A glutamate sits midway along the helix at the heart of this site, with charged neighbors toward one end and a hydrophobic patch toward the other. The target is a toxin from Nitrosomonas, possibly a single domain of it, and the binder is a nanobody. All structures and binding outcomes here come from computation, not measurement.

Target sequence: MSSPNSYELIITNPARDDLEAIAVYSFIKWGEELTTKYTEELYETITNIANNPETGKSRYGVPRVIKGCKSGRHVVFYRIAGQTIFIIRVLHETMDHGRHF

Starting nanobody: EVQLVESGGGLVQPGGSLRLSCAASGVTLRLNTVGWFRQAPGKGREFVATHSERRSGSRTNYADSVKGRFTISRDNAGNSVYLQMNSLRAEDTAVYYCLFLRVEGADDPGIYLYWGQGTQVTVSS

This is the structural model for those sequences.
């Protein structure tokens, strides 16, 4: 049984903007140390998706092709296309996720 | 190598003005977040202003203590960030640091924070 994945990871422009907004907000509110820790955890989740794409779950109101993984107070949304994983959005857990797809 | 070099600090009277500059090299500022933080003696580094440039639109944030007095701006062609400081007060005395925040999503994903060396602003009679 071989280790499975050679998935290429792409963070889409909307997801990049989400991550930047999260980092800026967190930096203003909590300072550098807590922001670094929180964003490192987000990126660990993103990296783990590339290694274990089956971890994500379908979510109500979100197209079935899009999976989500929770990290802290956010959900990382992604889809798989061939050998590429696209990170689509990173949305706060309290948002109406379906409205963003 | 990323470098941020602040300039424009100095001694100024209360009510006066200064314009700080931050020249960036080794990075491109376009579509990234830039900002200013400051540190007074014996205190932690405090937020002053940010300007985030995104394809979806730009956003500017100011600390409440500087709103209406300070203006952040940038010149992407000149790879520079500015802070216009008007109506200066004694409590604005601090070392001002330029911040660059970049989100990487390719080979080395992460959020990267870069600081300048700082420029001293002293507001005194």

Numbering runs sequentially along each chain, not by an antibody scheme. Every mutation is in the nanobody, made on the best design so far.

## Trial 1: position 33

Aspartate in place of CDR1's Thr33 is modeled first, and it appears to impair binding severely. Threonine hydrogen-bonds to the target's Glu20 through both backbone and side chain and rests against Val24. Aspartate keeps none of this and meets target Ile28 in a shifted pose. Repulsion between the two carboxylates is a likely cause.

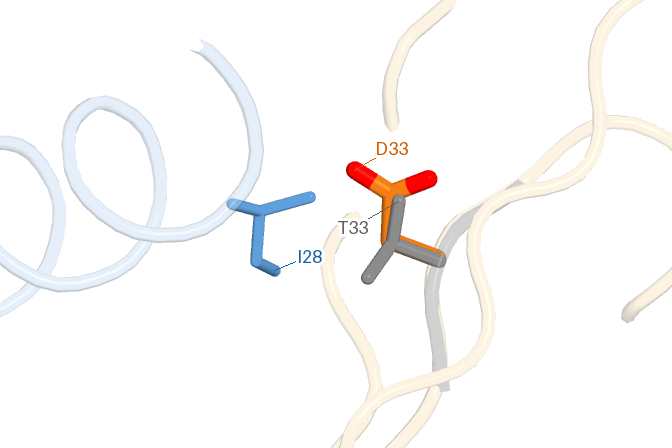
Aspartate in place of Thr33 near Ile28, with the old binder overlaid on the new pose (old side chain gray, new orange, target residues blue). Dashes in these pictures mark polar contacts in a single prediction; the text goes by what most predictions agree on, which may be fewer bonds.

## Trial 2: position 54

As far as predicted binding goes, tyrosine in place of CDR2's Arg54 is beneficial. Arginine's salt bridge to target Glu20 goes, but the ring lies against Asp17, Glu20 and Ala21. The binder's Arg55 and Val103 gain backbone hydrogen bonds to the target's Asp17 and Arg16, respectively. Covering this helix face seems worth more than pairing its charge. Tyr54 is carried forward.

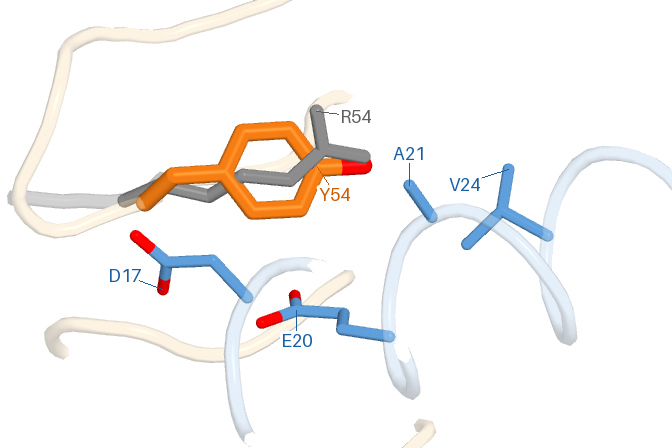
Tyrosine in place of Arg54, beside the target's Asp17, Glu20, Ala21 and Val24.

## Trial 3: positions 55 and 113

For serine in place of Arg55 (CDR2) with valine in place of Leu113 (CDR3), predicted binding is higher. Serine gives up a hydrogen bond to target Asn13 but still touches it, and adds a side-chain bond to Asp17 alongside the backbone one. Valine, like leucine, contacts target Phe27 and Glu32. A short hydroxyl plausibly suits Asp17, though the two mutations cannot be credited separately. Both are kept.

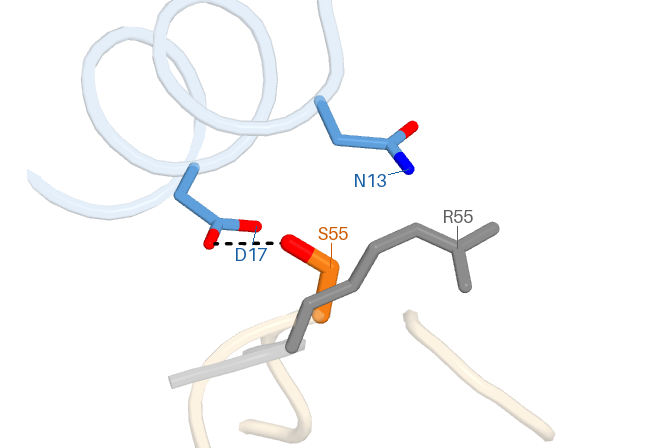
Serine in place of Arg55, with the target's Asn13 and Asp17.

## Trial 4: positions 110 and 113

Summed up in a word, the prediction for histidine in place of Gly110 with alanine in place of Val113, both in CDR3, is worse. Glycine only grazes target Tyr43, whereas histidine meets Thr36. Alanine retains target Phe27 but no longer reaches Glu32. The pose shifts, and despite new contacts elsewhere, CDR1 loses hydrogen bonds to the target's Arg16 and Glu20.

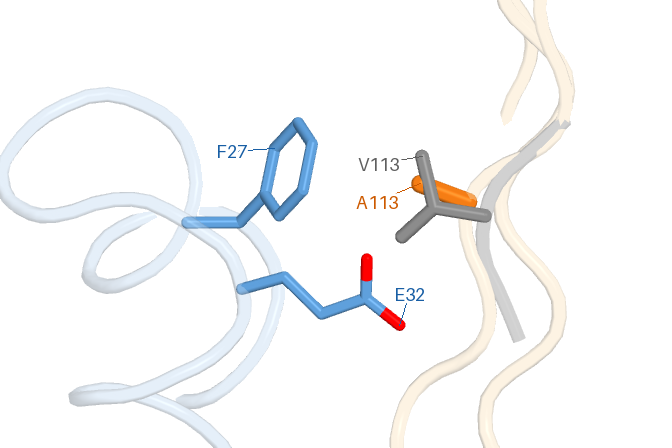
Alanine in place of Val113 near target Phe27 and Glu32, with the old binder overlaid on the new pose.

## Trial 5: positions 54 and 55

Here the model has tryptophan in place of Tyr54 and leucine in place of Ser55, and binding appears to suffer badly. Tryptophan covers the same target residues as tyrosine and adds a hydrogen bond to Glu20. Leucine still touches target Asn13, but both bonds to Asp17 vanish, as do two from the binder's Ser56. Losing this polar network probably outweighs the new bond.

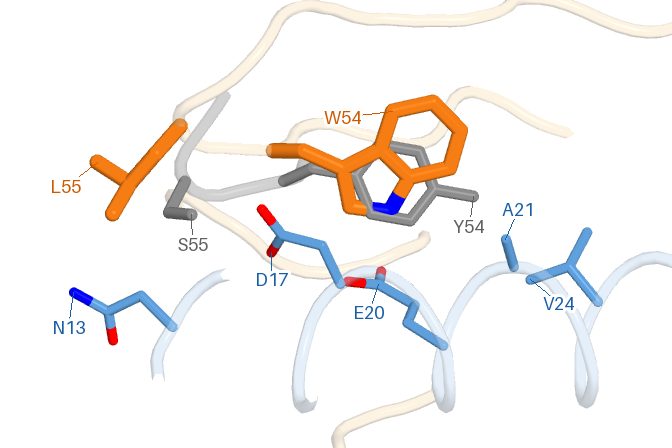
Tryptophan and leucine in place of Tyr54 and Ser55, with target Asn13, Asp17, Glu20, Ala21 and Val24.

## Trial 6: positions 53 and 110

In terms of computed binding, glutamine in place of CDR2's Glu53 with isoleucine in place of Gly110 is highly detrimental. Glutamate only brushes target Glu20, and glutamine makes no stable contact. Isoleucine settles against the target's Thr39, Glu40 and Tyr43. That extra packing comes with a loss, as the binder's Leu31 and Asn32 stop hydrogen-bonding to target Arg16.

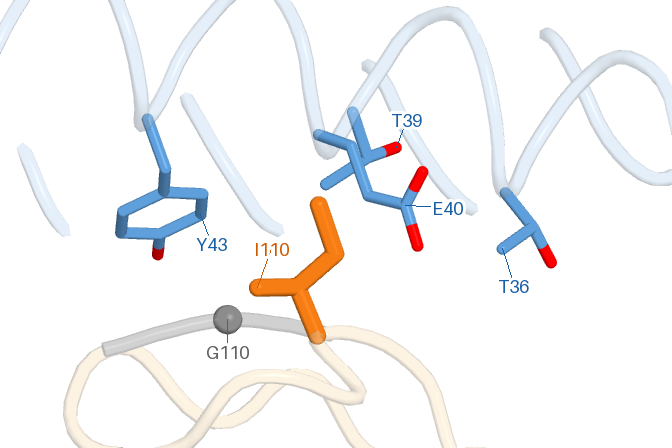
Isoleucine in place of Gly110, among the target's Thr36, Thr39, Glu40 and Tyr43.

## Trial 7: positions 103 and 110

With tryptophan in place of CDR3's Val103 and alanine in place of Gly110, predicted binding is much lower. Valine lies against target Arg16 and Glu20 and makes a backbone hydrogen bond to Arg16. Tryptophan contacts Leu19 and Thr39 instead, while alanine finds no lasting partner. The binder's Asn32 also releases Arg16. The indole may be too bulky for valine's spot.

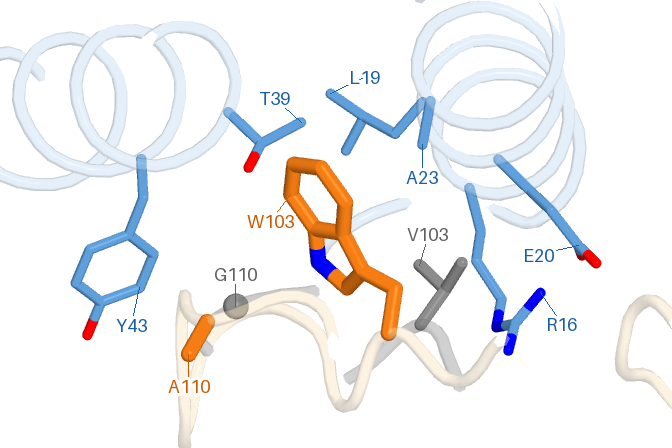
Tryptophan and alanine in place of Val103 and Gly110, with target Arg16, Leu19, Glu20, Ala23, Thr39 and Tyr43.

## Trial 8: positions 52 and 113

The short verdict on tyrosine in place of CDR2's Ser52 with histidine in place of Val113 is far worse, as modeled. Serine skims target Glu20 and Val24, whereas tyrosine presses on Ala21 and Val24. Histidine keeps valine's partners and adds a hydrogen bond to target Glu32. However, the binder's Tyr54, Ser55 and Ser56 each lose a contact, suggesting that the new ring at 52 displaces CDR2.

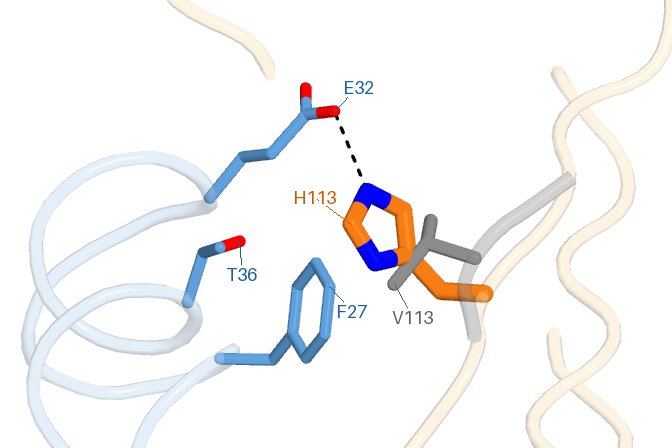
Histidine in place of Val113, near the target's Phe27, Glu32 and Thr36.

## Trial 9: positions 33 and 55

This model puts leucine in place of Thr33 and glutamate in place of Ser55, and the pair appears to weaken binding greatly. Leucine keeps the backbone bond to target Glu20 and the contact with Val24, but has no hydroxyl for the second bond. Glutamate loses both bonds to target Asp17, whose charge probably repels it. The binder's Tyr54 also slips off Glu20 and Ala21.

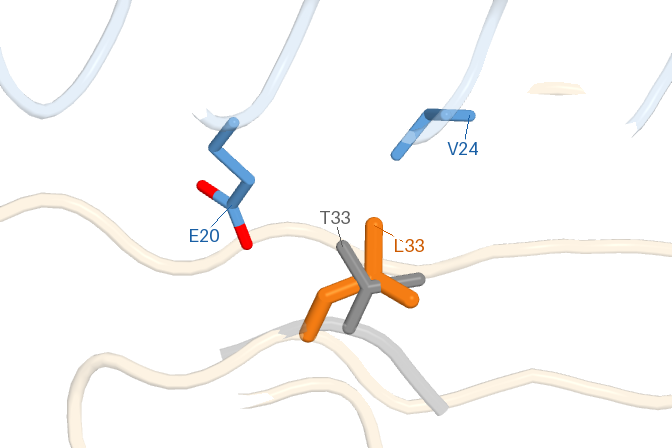
Leucine in place of Thr33, beside the target's Glu20 and Val24.

## Trial 10: positions 99 and 101

For expected binding, isoleucine in place of Leu99 with serine in place of Leu101, both in CDR3, is very harmful. Isoleucine preserves the contact with target Phe27. Serine gives up leucine's packing against target Ala23 and scarcely reaches Glu20. Reduced hydrophobic cover is a reasonable explanation, although the branching of isoleucine could also matter.

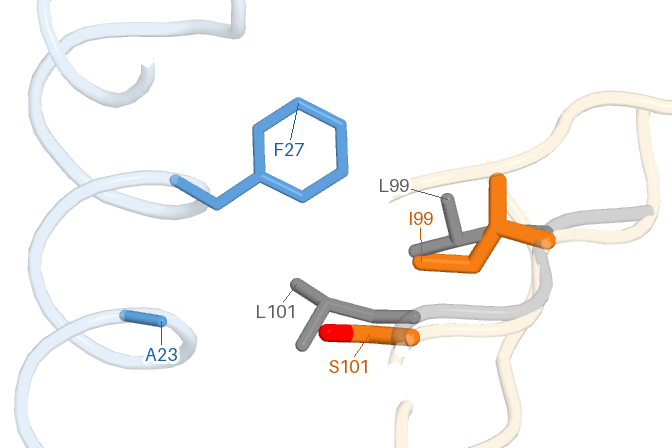
Isoleucine and serine in place of Leu99 and Leu101, with target Ala23 and Phe27.

## Trial 11: positions 109 and 111

For alanine in place of Pro109 with threonine in place of Ile111, both in CDR3, computed binding is higher. Alanine keeps proline's contact with target Tyr43. Isoleucine packs against the target's Ala23, Thr39 and Tyr43, whereas threonine hydrogen-bonds to the latter two, whose hydroxyls plausibly welcome a polar partner. The binder's Gly110 replaces Glu104 in making a backbone bond to Tyr43, and its Ala106 reaches target Ile11. Both mutations are kept, their separate contributions unknown.

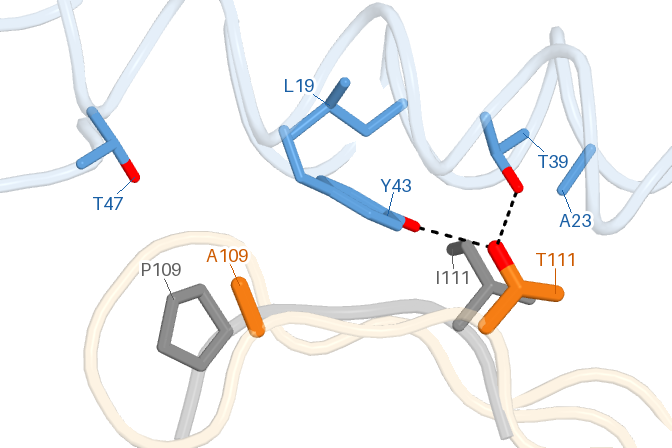
Alanine and threonine in place of Pro109 and Ile111, with target Leu19, Ala23, Thr39, Tyr43 and Thr47.

## Trial 12: position 53

Put briefly, the forecast for asparagine in place of Glu53 is much worse. Both side chains hardly touch target Glu20, so direct contacts do not explain the result. As in trial 6, the binder's Leu31 and Asn32 lose their bonds to target Arg16. Glu53 may help hold CDR1 in position indirectly.

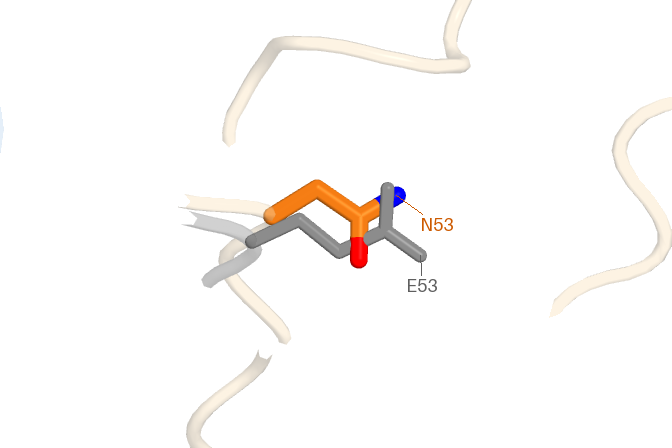
Asparagine in place of Glu53, with no target residue close enough to draw.

## Trial 13: position 54

Threonine in place of Tyr54 is modeled next, and it appears to impair binding. Of the ring's three target partners, Asp17, Glu20 and Ala21, only Asp17 remains. Hydrogen bonds from the binder's Ser56 to Asp17 and from Val103 to target Arg16 also go. Threonine is probably too short to span this surface.

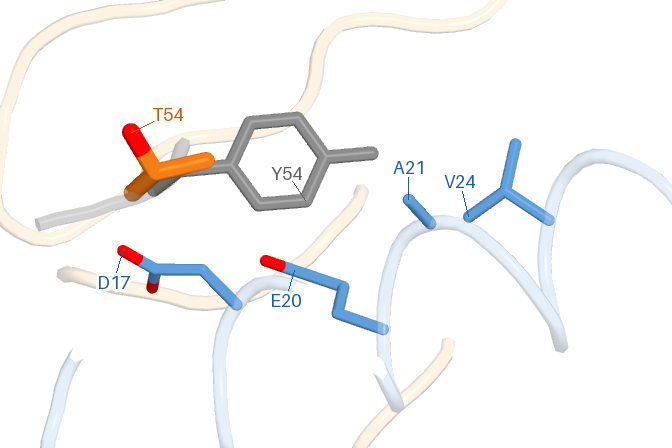
Threonine in place of Tyr54, with the target's Asp17, Glu20, Ala21 and Val24.

## Trial 14: positions 33 and 104

Where predicted binding is concerned, tyrosine in place of Thr33 with valine in place of CDR3's Glu104 is strongly detrimental. No reliable pose emerges, so the new contacts are unknown. Glu104 only grazes target Tyr43, while Thr33 bonds twice to Glu20, making the bulky ring at 33 the likelier, though unproven, cause.

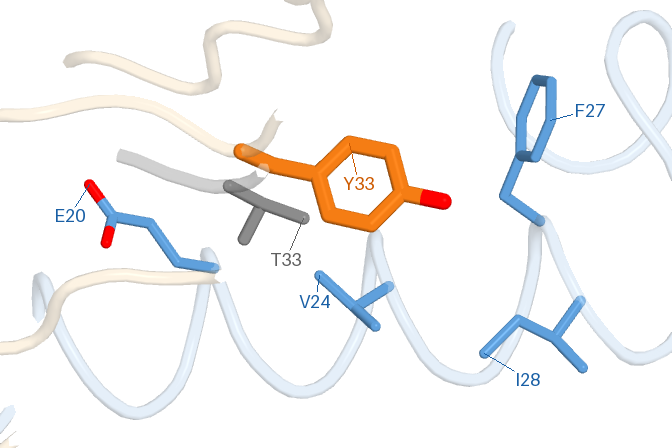
Tyrosine in place of Thr33 in an uncertain pose, with target Glu20, Val24, Phe27 and Ile28.

## Trial 15: position 52

For isoleucine in place of Ser52, modeled binding is far lower. Isoleucine turns serine's faint contacts with target Glu20 and Val24 into real packing. But the binder's Tyr54 loses Glu20, and Ser56 loses both bonds to target Asp17. As with tyrosine here, extra bulk seems to unseat the rest of CDR2.

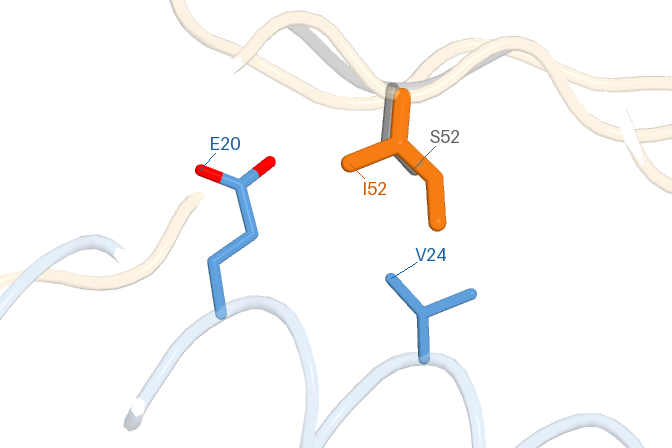
Isoleucine in place of Ser52, beside the target's Glu20 and Val24.

## Trial 16: positions 52 and 53

In brief, the prediction for asparagine in place of Ser52 with lysine in place of Glu53 is far worse. Asparagine rests on target Val24, and lysine has no consistent partner. The binder's Ser55 leaves target Asn13, and CDR1's two bonds to Arg16 disappear, as they do with every replacement of Glu53 tried.

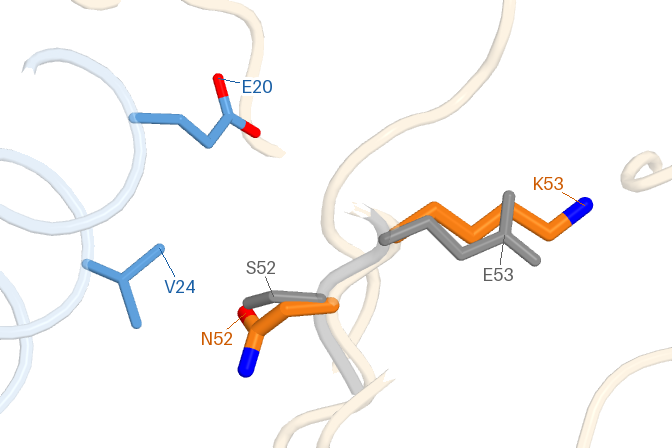
Asparagine and lysine in place of Ser52 and Glu53, with target Glu20 and Val24.

## The resulting design

The best design overall comes from trial 11 and carries Tyr54, Ser55, Ala109, Thr111 and Val113. It is predicted to bind far better than the starting nanobody, with a confidently modeled interface.

Final nanobody: EVQLVESGGGLVQPGGSLRLSCAASGVTLRLNTVGWFRQAPGKGREFVATHSEYSSGSRTNYADSVKGRFTISRDNAGNSVYLQMNSLRAEDTAVYYCLFLRVEGADDAGTYVYWGQGTQVTVSS

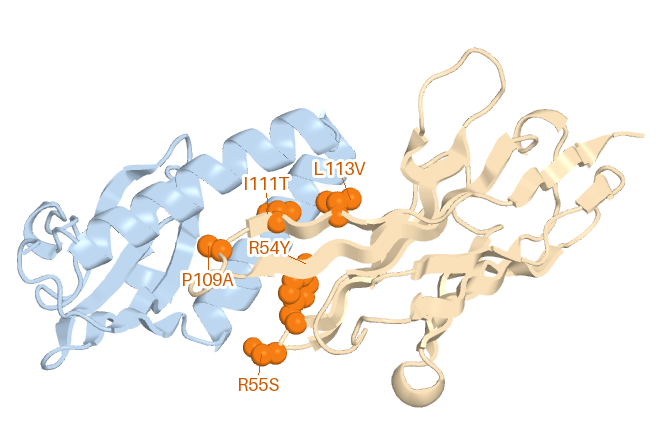
The whole final complex, with the target pale blue, the binder pale orange and side chains that differ from the start as orange spheres.

## What the target wants

The predictions favor small hydroxyl side chains facing the target's polar groups: Thr33 at Glu20, Ser55 and Ser56 at Asp17, and Thr111 at Thr39 and Tyr43. They favor an aromatic ring at binder position 54, and intact hydrogen bonds from the binder's Leu31, Asn32 and Val103 to target Arg16. The target's Phe27 is covered by the binder's Phe37, Leu99, Leu101, Val113 and Trp115, and its Ile28 by Phe47 and Asn61.

On the binder, the predictions argue against acids at 33 and 55, side chains larger than serine at 52, and replacing Glu53. More tentatively, since these changes come only in pairs, they disfavor bulk at 33 or 103, serine at 101 and replacing Gly110. Added packing tends not to pay when the hydrogen bonds to the target's Arg16, Asp17 or Glu20 are lost with it.